Binder variants against the CHP02436-containing protein

Target sequence: MKKRNEVLELSFEFALQIINYSELLEERRKYVIARQLLKAGTSIGANIREAQSCESKADFIHKLKISHKESEETDYWLLLCEKAASYPNPNVEMKAMLLSIQKLLTKIISTSRK

Starting binder sequence: DEEDEDEDEGGDEFTNKDFRTVKRASKSLAETGDQEDYDKILKIGLRVQEDDDFDIAFFFLDDYAGSKKVDELYDELRELLEEKKAARAQ

A model of the two together, with the target as the first chain:
Amino acid sequence: MKKRNEVLELSFEFALQIINYSELLEERRKYVIARQLLKAGTSIGANIREAQSCESKADFIHKLKISHKESEETDYWLLLCEKAASYPNPNVEMKAMLLSIQKLLTKIISTSRK
Amino acid sequence: DEEDEDEDEGGDEFTNKDFRTVKRASKSLAETGDQEDYDKILKIGLRVQEDDDFDIAFFFLDDYAGSKKVDELYDELRELLEEKKAARAQ
């Protein structure tokens, strides 16, 4: 029976929360930011899942670096949503998940940069 | 020559073949408990030196955390990594 891969599980759960939050943004007619956030936020987990299918170390690390860059973009959009007037505040749990994902990715990428 | 086969592949570099072995043997070990899969991954860990090569193995083994053989291999690789780190730090 499969047990958790922590970064894969967290990124999937984060993507679900991003989908919900993007839907709320669309209800508030914030279409442009909602689209950017949805694309970047769900790409984090998508790239980690692609890393599972890689056949080389170089491709594996490359996919995780892309995921990490998408996490930085997502963090930027969430900060804009938090600071912009008339935007619903992002869920604190969702922001905590993103930080955890970033720490996990950074650990793997940093040891692999040798 | 057959007894030297491991030595011919026995450099400390983590190859694309090693990557694929770790990925596939982790899944097979979790599904079957086959000692050959355990030994394949451990042999790679004994040979390689880089921390990130171990982190790749941990990534794939972590998919199957809770399997007895996988958890045993994970712990053994973790100890091996710490031994290699200690040897480098002197």

All structures and binding outcomes described here are computed predictions rather than measurements.

1. Adding F59I to the binder should make binding weaker. F59, in binder helix 3, rests against target N5, V7, I48, Q52 and F60, and its backbone hydrogen bonds to N5. With isoleucine, no reliable complex is predicted, suggesting that a smaller, branched side chain cannot replace an aromatic ring on this largely hydrophobic patch. The starting binder remains the parent sequence, the design on which each variant is built and against which it is judged.

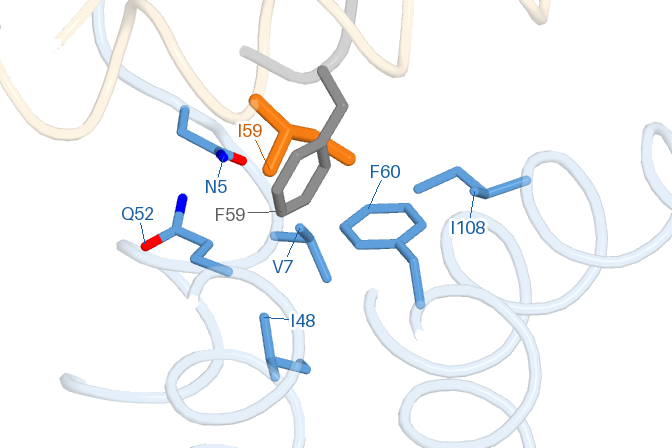
F59I beside target N5, V7, I48, Q52, F60 and I108, with the old side chain gray, the new one orange and target residues blue. Each close-up shows one of several predicted models, with close polar atoms joined by dashes; the text follows the consensus of the predictions, so the two can differ.

2. Binding is modelled for A65F, which hurts it. A65 lies in a binder loop and touches target K3, whereas the phenylalanine variant has no dependable placement on the target. A large ring may be hard to accommodate so close to the target's N-terminal segment. A65 is kept.

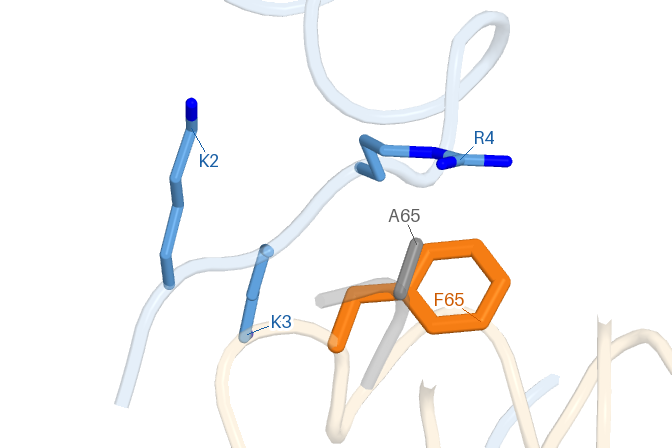
A65F beside target K2, K3 and R4.

3. When introduced into this binder, D63W has little effect on predicted binding. D63, in helix 3, hydrogen bonds to target N5 and Q52, while tryptophan lies against L8 and Q52. Binder F14 also loses target K57, and binder F59 loses Q52. The new packing may roughly offset these losses, and the mutation is not adopted.

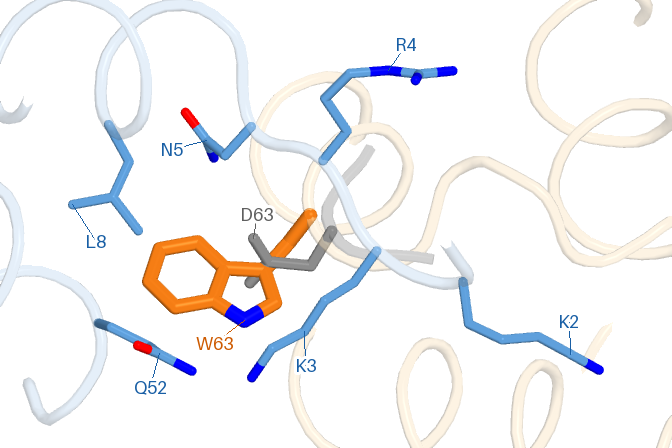
D63W beside target K2, K3, R4, N5, L8 and Q52.

4. With F19S, this binder is expected to grip the target less well. F19, in helix 1, covers target E55, S56, K57 and F60. The serine variant cannot be placed with confidence, probably because a small polar group supplies little of the ring's packing surface. F19 stays.

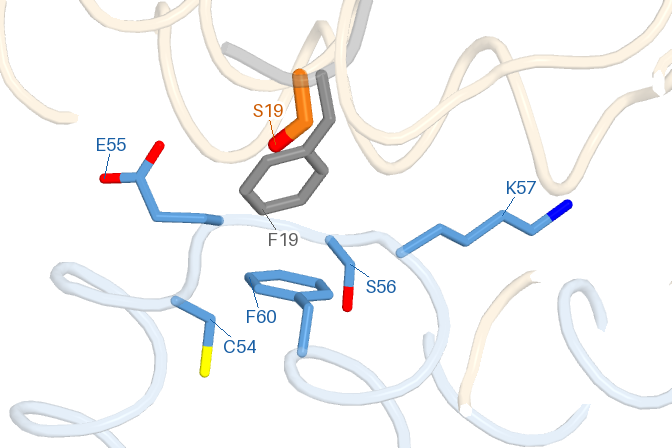
F19S overlaid on the parent's pose, with target C54, E55, S56, K57 and F60.

5. Adding N16K+F19R should weaken binding. In helix 1 of the parent sequence, N16 touches target S56 and F19 spans E55 to K57 and F60. The variant has no well-defined bound arrangement. Two new positive charges near target K57 could be unfavorable, as could losing the ring, but their effects cannot be separated. Neither mutation is kept.

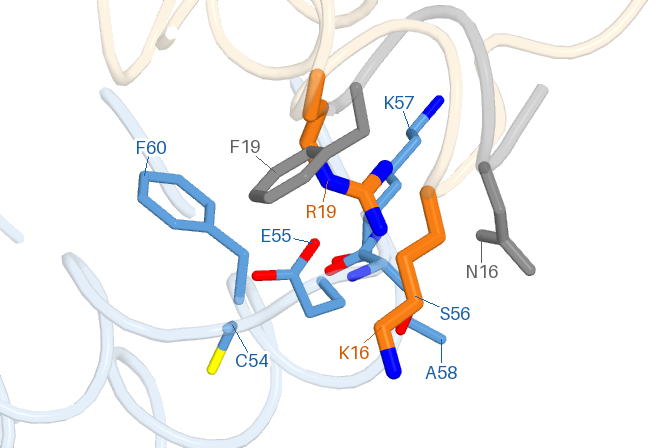
N16K+F19R overlaid on the parent's pose, with target C54 through A58 and F60.

6. A65I is evaluated and hurts predicted binding. The loop alanine meets target K3, but with isoleucine the model finds no trustworthy complex. Taken with A65F, this suggests that the position tolerates hydrophobic bulk poorly, whether aromatic or branched. The parent sequence stands.

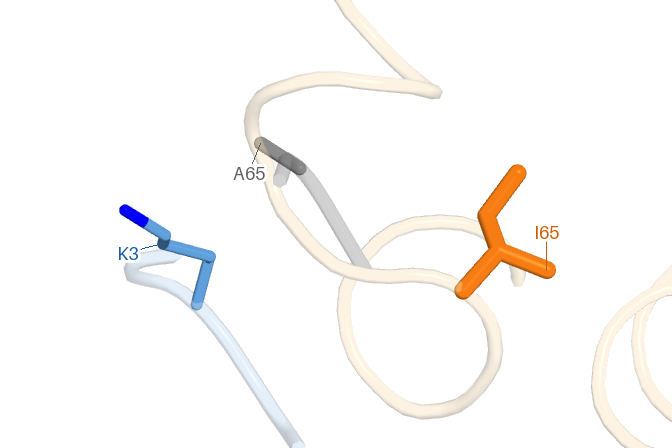
A65I overlaid on the parent's pose, with target K3.

7. When introduced into this binder, D62S greatly improves predicted binding. D62, in helix 3, only rests against target N5. Serine keeps that contact, adds R4 and hydrogen bonds to the N5 backbone. A small neutral hydroxyl probably fits against this loop more easily than a carboxylate, which is costly to strip of water. D62S enters the parent sequence.

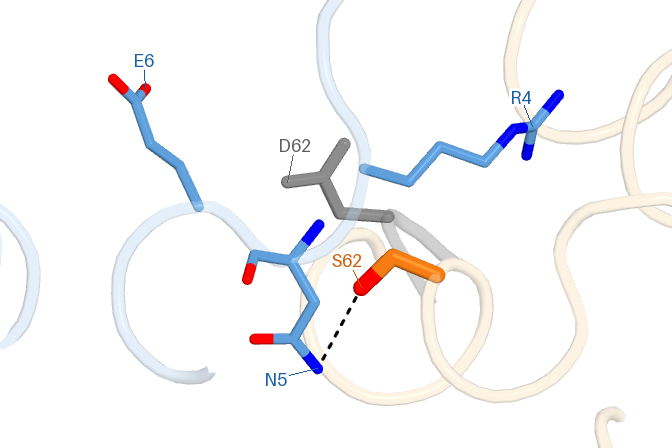
D62S beside target R4, N5 and E6.

8. With K23W, the binder's predicted hold on the target is far weaker. K23, in helix 1, hydrogen bonds to the backbone of target S53 and C54 and forms a salt bridge with target E55. The tryptophan variant yields no reliable complex, plausibly because an indole can replace neither the charge nor the multiple hydrogen bonds of lysine. K23 is retained.

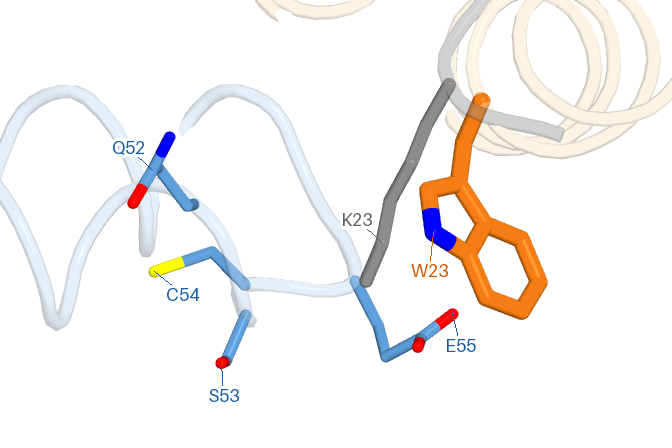
K23W overlaid on the parent's pose, with target Q52, S53, C54 and E55.

9. Adding F14W should make binding weaker. F14, in a binder loop, leans on target K57, which tryptophan only grazes. Binder N16 loses target S56 and binder D52 loses its salt bridge to K57, although binder D75 gains one to target K2. The larger ring appears to sit less well along the lysine, so it is not carried forward.

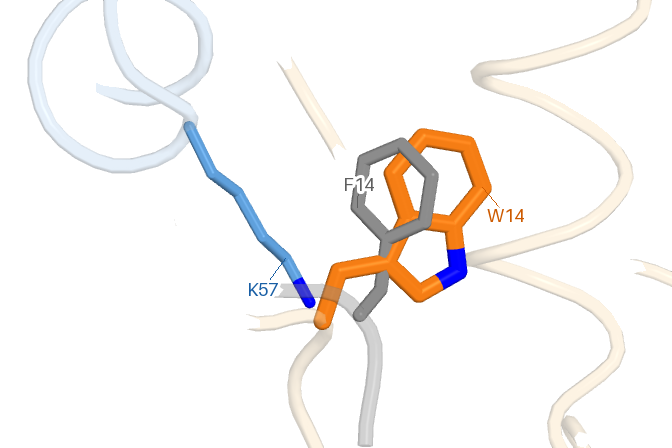
F14W beside target K57.

10. Binding is computed for F19L+S62W, which hurts it severely. In the parent sequence, F19 covers target C54 through K57 and F60, while S62 fits against target R4 and N5. The variant has no dependable bound structure. Leucine offers less surface, and tryptophan removes the hydroxyl and may crowd the target loop, so either or both could be responsible. Both are dropped.

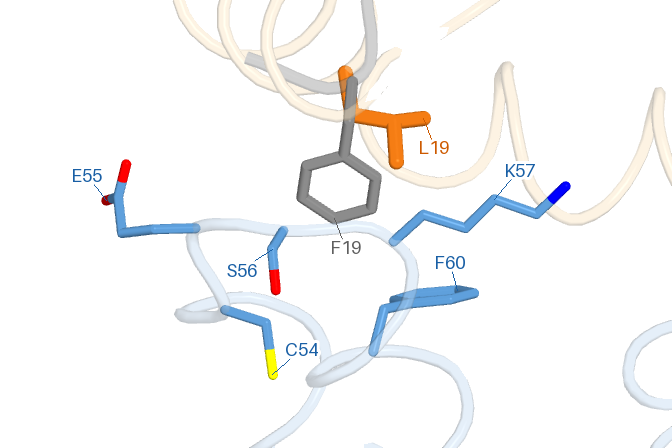
F19L overlaid on the parent's pose, with target C54, E55, S56, K57 and F60.

11. When introduced into this binder, D52N is predicted to improve binding greatly. D52, in helix 3, forms a salt bridge with target K57 and touches S112. Asparagine instead lies against target I108 and hydrogen bonds to the backbone of I108 and S110, while binder D51 picks up S112. An amide can donate hydrogen bonds to backbone carbonyls where a carboxylate cannot, which likely suits the end of this target helix. D52N joins D62S in the parent sequence.

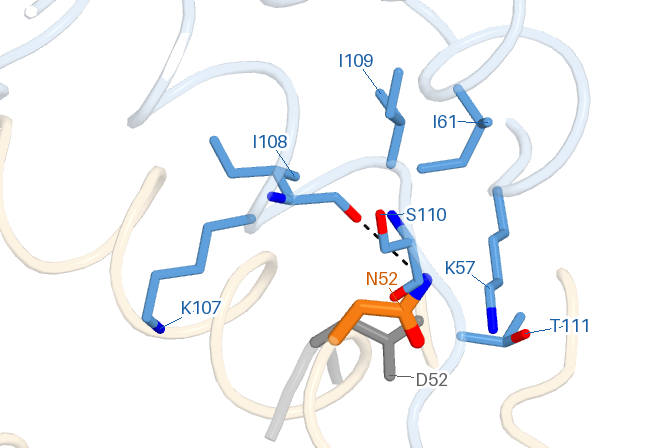
D52N beside target K57, I61 and K107 through T111.

12. With F14W, the updated parent sequence is expected to grip the target worse. Tryptophan again trades phenylalanine's packing on target K57 for a glancing contact. Binder K23 gains a hydrogen bond to the target Q52 backbone, and binder A65 loses target R4. The same result in two backgrounds points to a poor local fit, and F14W is set aside.

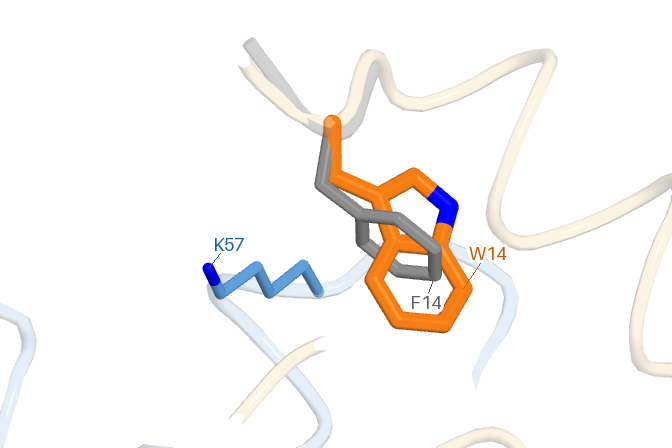
F14W next to target K57.

13. Adding Q49D should leave binding about the same. Neither glutamine nor aspartate at this binder loop position holds a lasting contact with the target, although binder A65 loses target R4. The added charge seems to find no partner, and the parent sequence is unchanged.

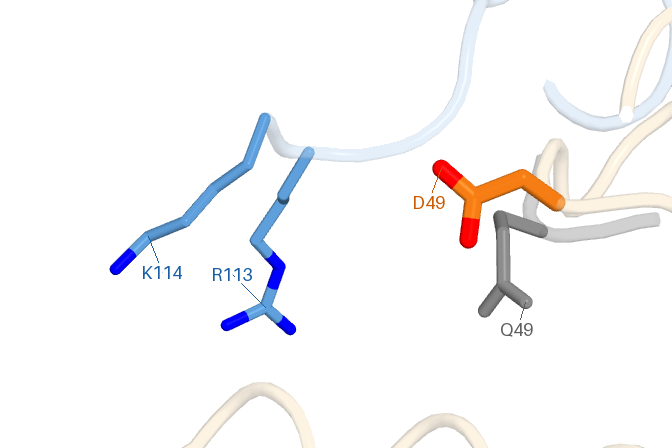
Q49D with target R113 and K114.

14. F59W+Y74A is evaluated and neither helps nor hurts predicted binding. W59 keeps the contacts of F59, reaches target L64 and I108, and hydrogen bonds to Q52. Position 74, in binder helix 4, touches target M1 as either residue. Elsewhere, binder K23 bonds to the target Q52 backbone and binder L61 meets M1, but binder D63 loses its hydrogen bond to N5 and A65 loses R4. The patch appears to accept a larger aromatic, though the two mutations could mask each other. Neither is adopted.

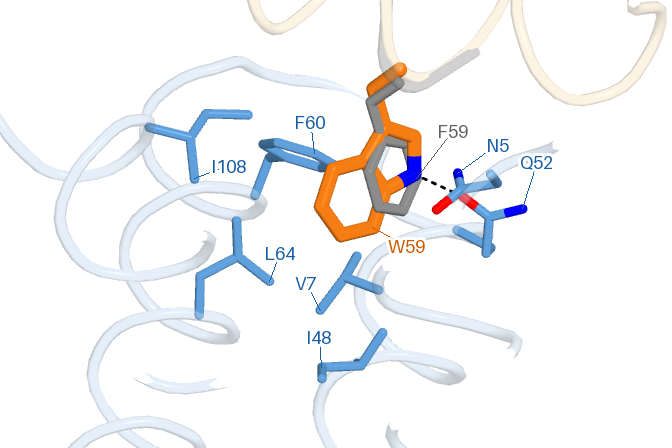
F59W beside target N5, V7, I48, Q52, F60, L64 and I108.

15. When introduced into this binder, N52K sharply impairs predicted binding. The hydrogen bonds to the target I108 and S110 backbone disappear, and lysine merely brushes K57, I108, S110 and T111. Binder D51 and D55 lose target S112 and I108, respectively, and new contacts from binder N16, A65 and D71 do not compensate. Lysine is probably too long for the backbone site, and target K57 may repel it. N52 stays.

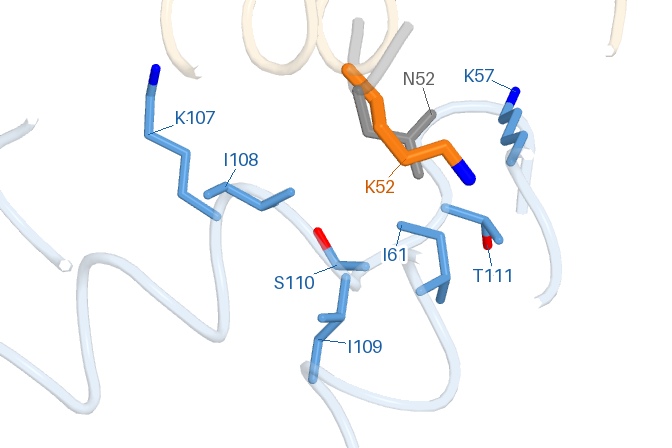
N52K beside target K57, I61 and K107 through T111.

16. With N52A, the modelled grip on the target is much worse. Alanine still touches target I108 but lacks asparagine's hydrogen bonds. Binder D51 loses target S112, while binder N16 gains a bond to the K57 backbone. This suggests that D52N helps through the amide itself, beyond simply removing a negative charge. The parent sequence keeps N52.

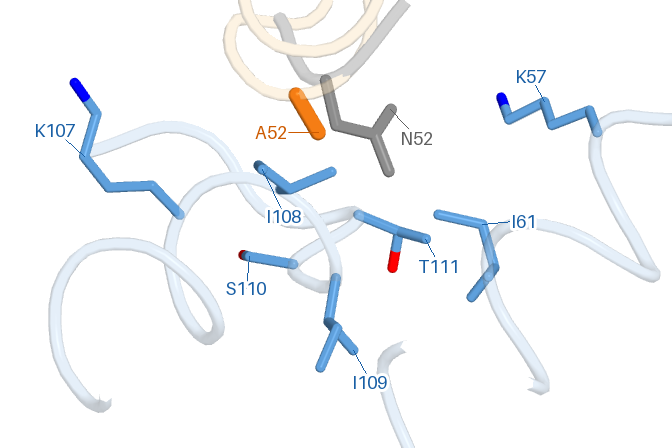
N52A beside target K57, I61 and K107 through T111.

17. Adding F14M+D55E should make binding tighter. M14 preserves the loop's packing on target K57 and adds a hydrogen bond to it through its own backbone. In helix 3, binder E55 lies against target K107 and I108 as D55 does, but lacks the K107 salt bridge. Binder N16 and K23 gain bonds to the target backbone at K57 and Q52, respectively. Meanwhile, binder F19 loses target C54, D51 loses S112, and N52 loses its bond to S110. Flexible methionine may let the loop settle, but these mixed changes single out neither mutation. Both enter the parent sequence.

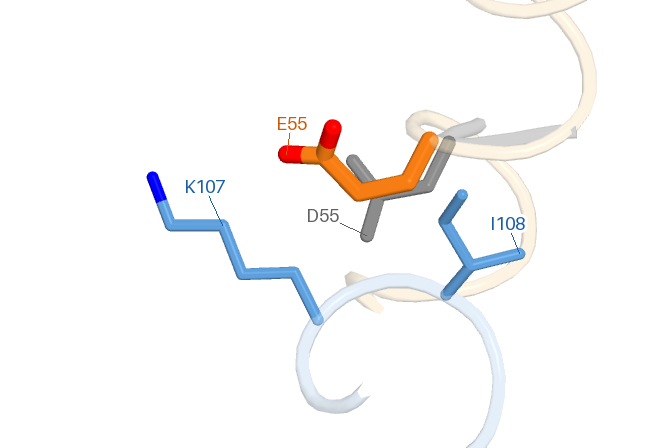
D55E beside target K107 and I108.

18. Binding is modelled for D12W+I56F, which hurts it greatly. Binder loop residue D12 forms a salt bridge with target R113, whereas tryptophan finds no stable contact. In helix 3, F56 extends isoleucine's packing on target K57 and F60 to I61 and I108, yet binder M14, N52 and S62 lose packing on target K57, I108 and R4, respectively. The lost charge pair, a ring that displaces its neighbors, or both may be responsible. Neither mutation is kept.

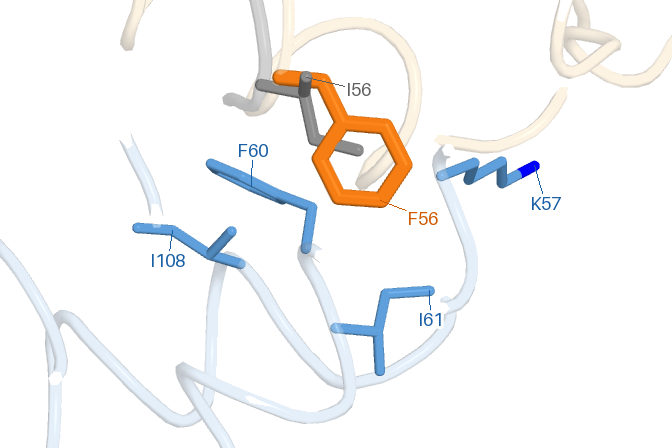
I56F beside target K57, F60, I61 and I108.

The best design overall carries F14M+D52N+D55E+D62S. It is predicted to bind far better than the starting binder, with a confidently modelled interface.

Final binder sequence: DEEDEDEDEGGDEMTNKDFRTVKRASKSLAETGDQEDYDKILKIGLRVQEDNDFEIAFFFLSDYAGSKKVDELYDELRELLEEKKAARAQ

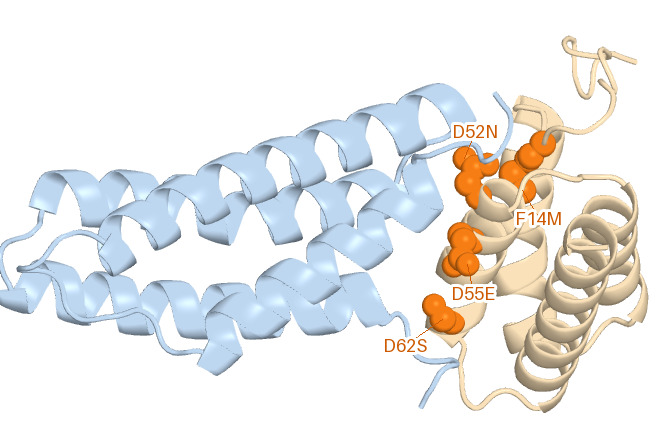
The final complex, with the target pale blue, the binder pale orange and side chains that differ from the start as orange spheres.

The predictions favor a binder that combines aromatic packing with polar groups matched to the target's backbone. Binder F19 covers target E55 to K57 and F60, while an aromatic at binder position 59 occupies the patch around target V7, I48 and F60. Phenylalanine suffices there, and tryptophan is tolerated alongside Y74A.

The clearest predicted gains come from compact, neutral hydrogen bonders: serine at binder position 62 against the target N5 backbone, and asparagine at 52 against the I108 backbone. Binder position 23 favors lysine, which engages both the target backbone from Q52 to C54 and the charge of target E55. Methionine at binder position 14 and glutamate at 55 are supported only as a pair.

The predictions argue against giving up the aromatics at binder positions 19 and 59, placing hydrophobic bulk at 65, using tryptophan at 14 or 23, or replacing the amide at 52. Binder D12 and I56 are best retained, though they are only changed together. Extra contacts from a larger side chain do not by themselves bring better predicted binding to this target.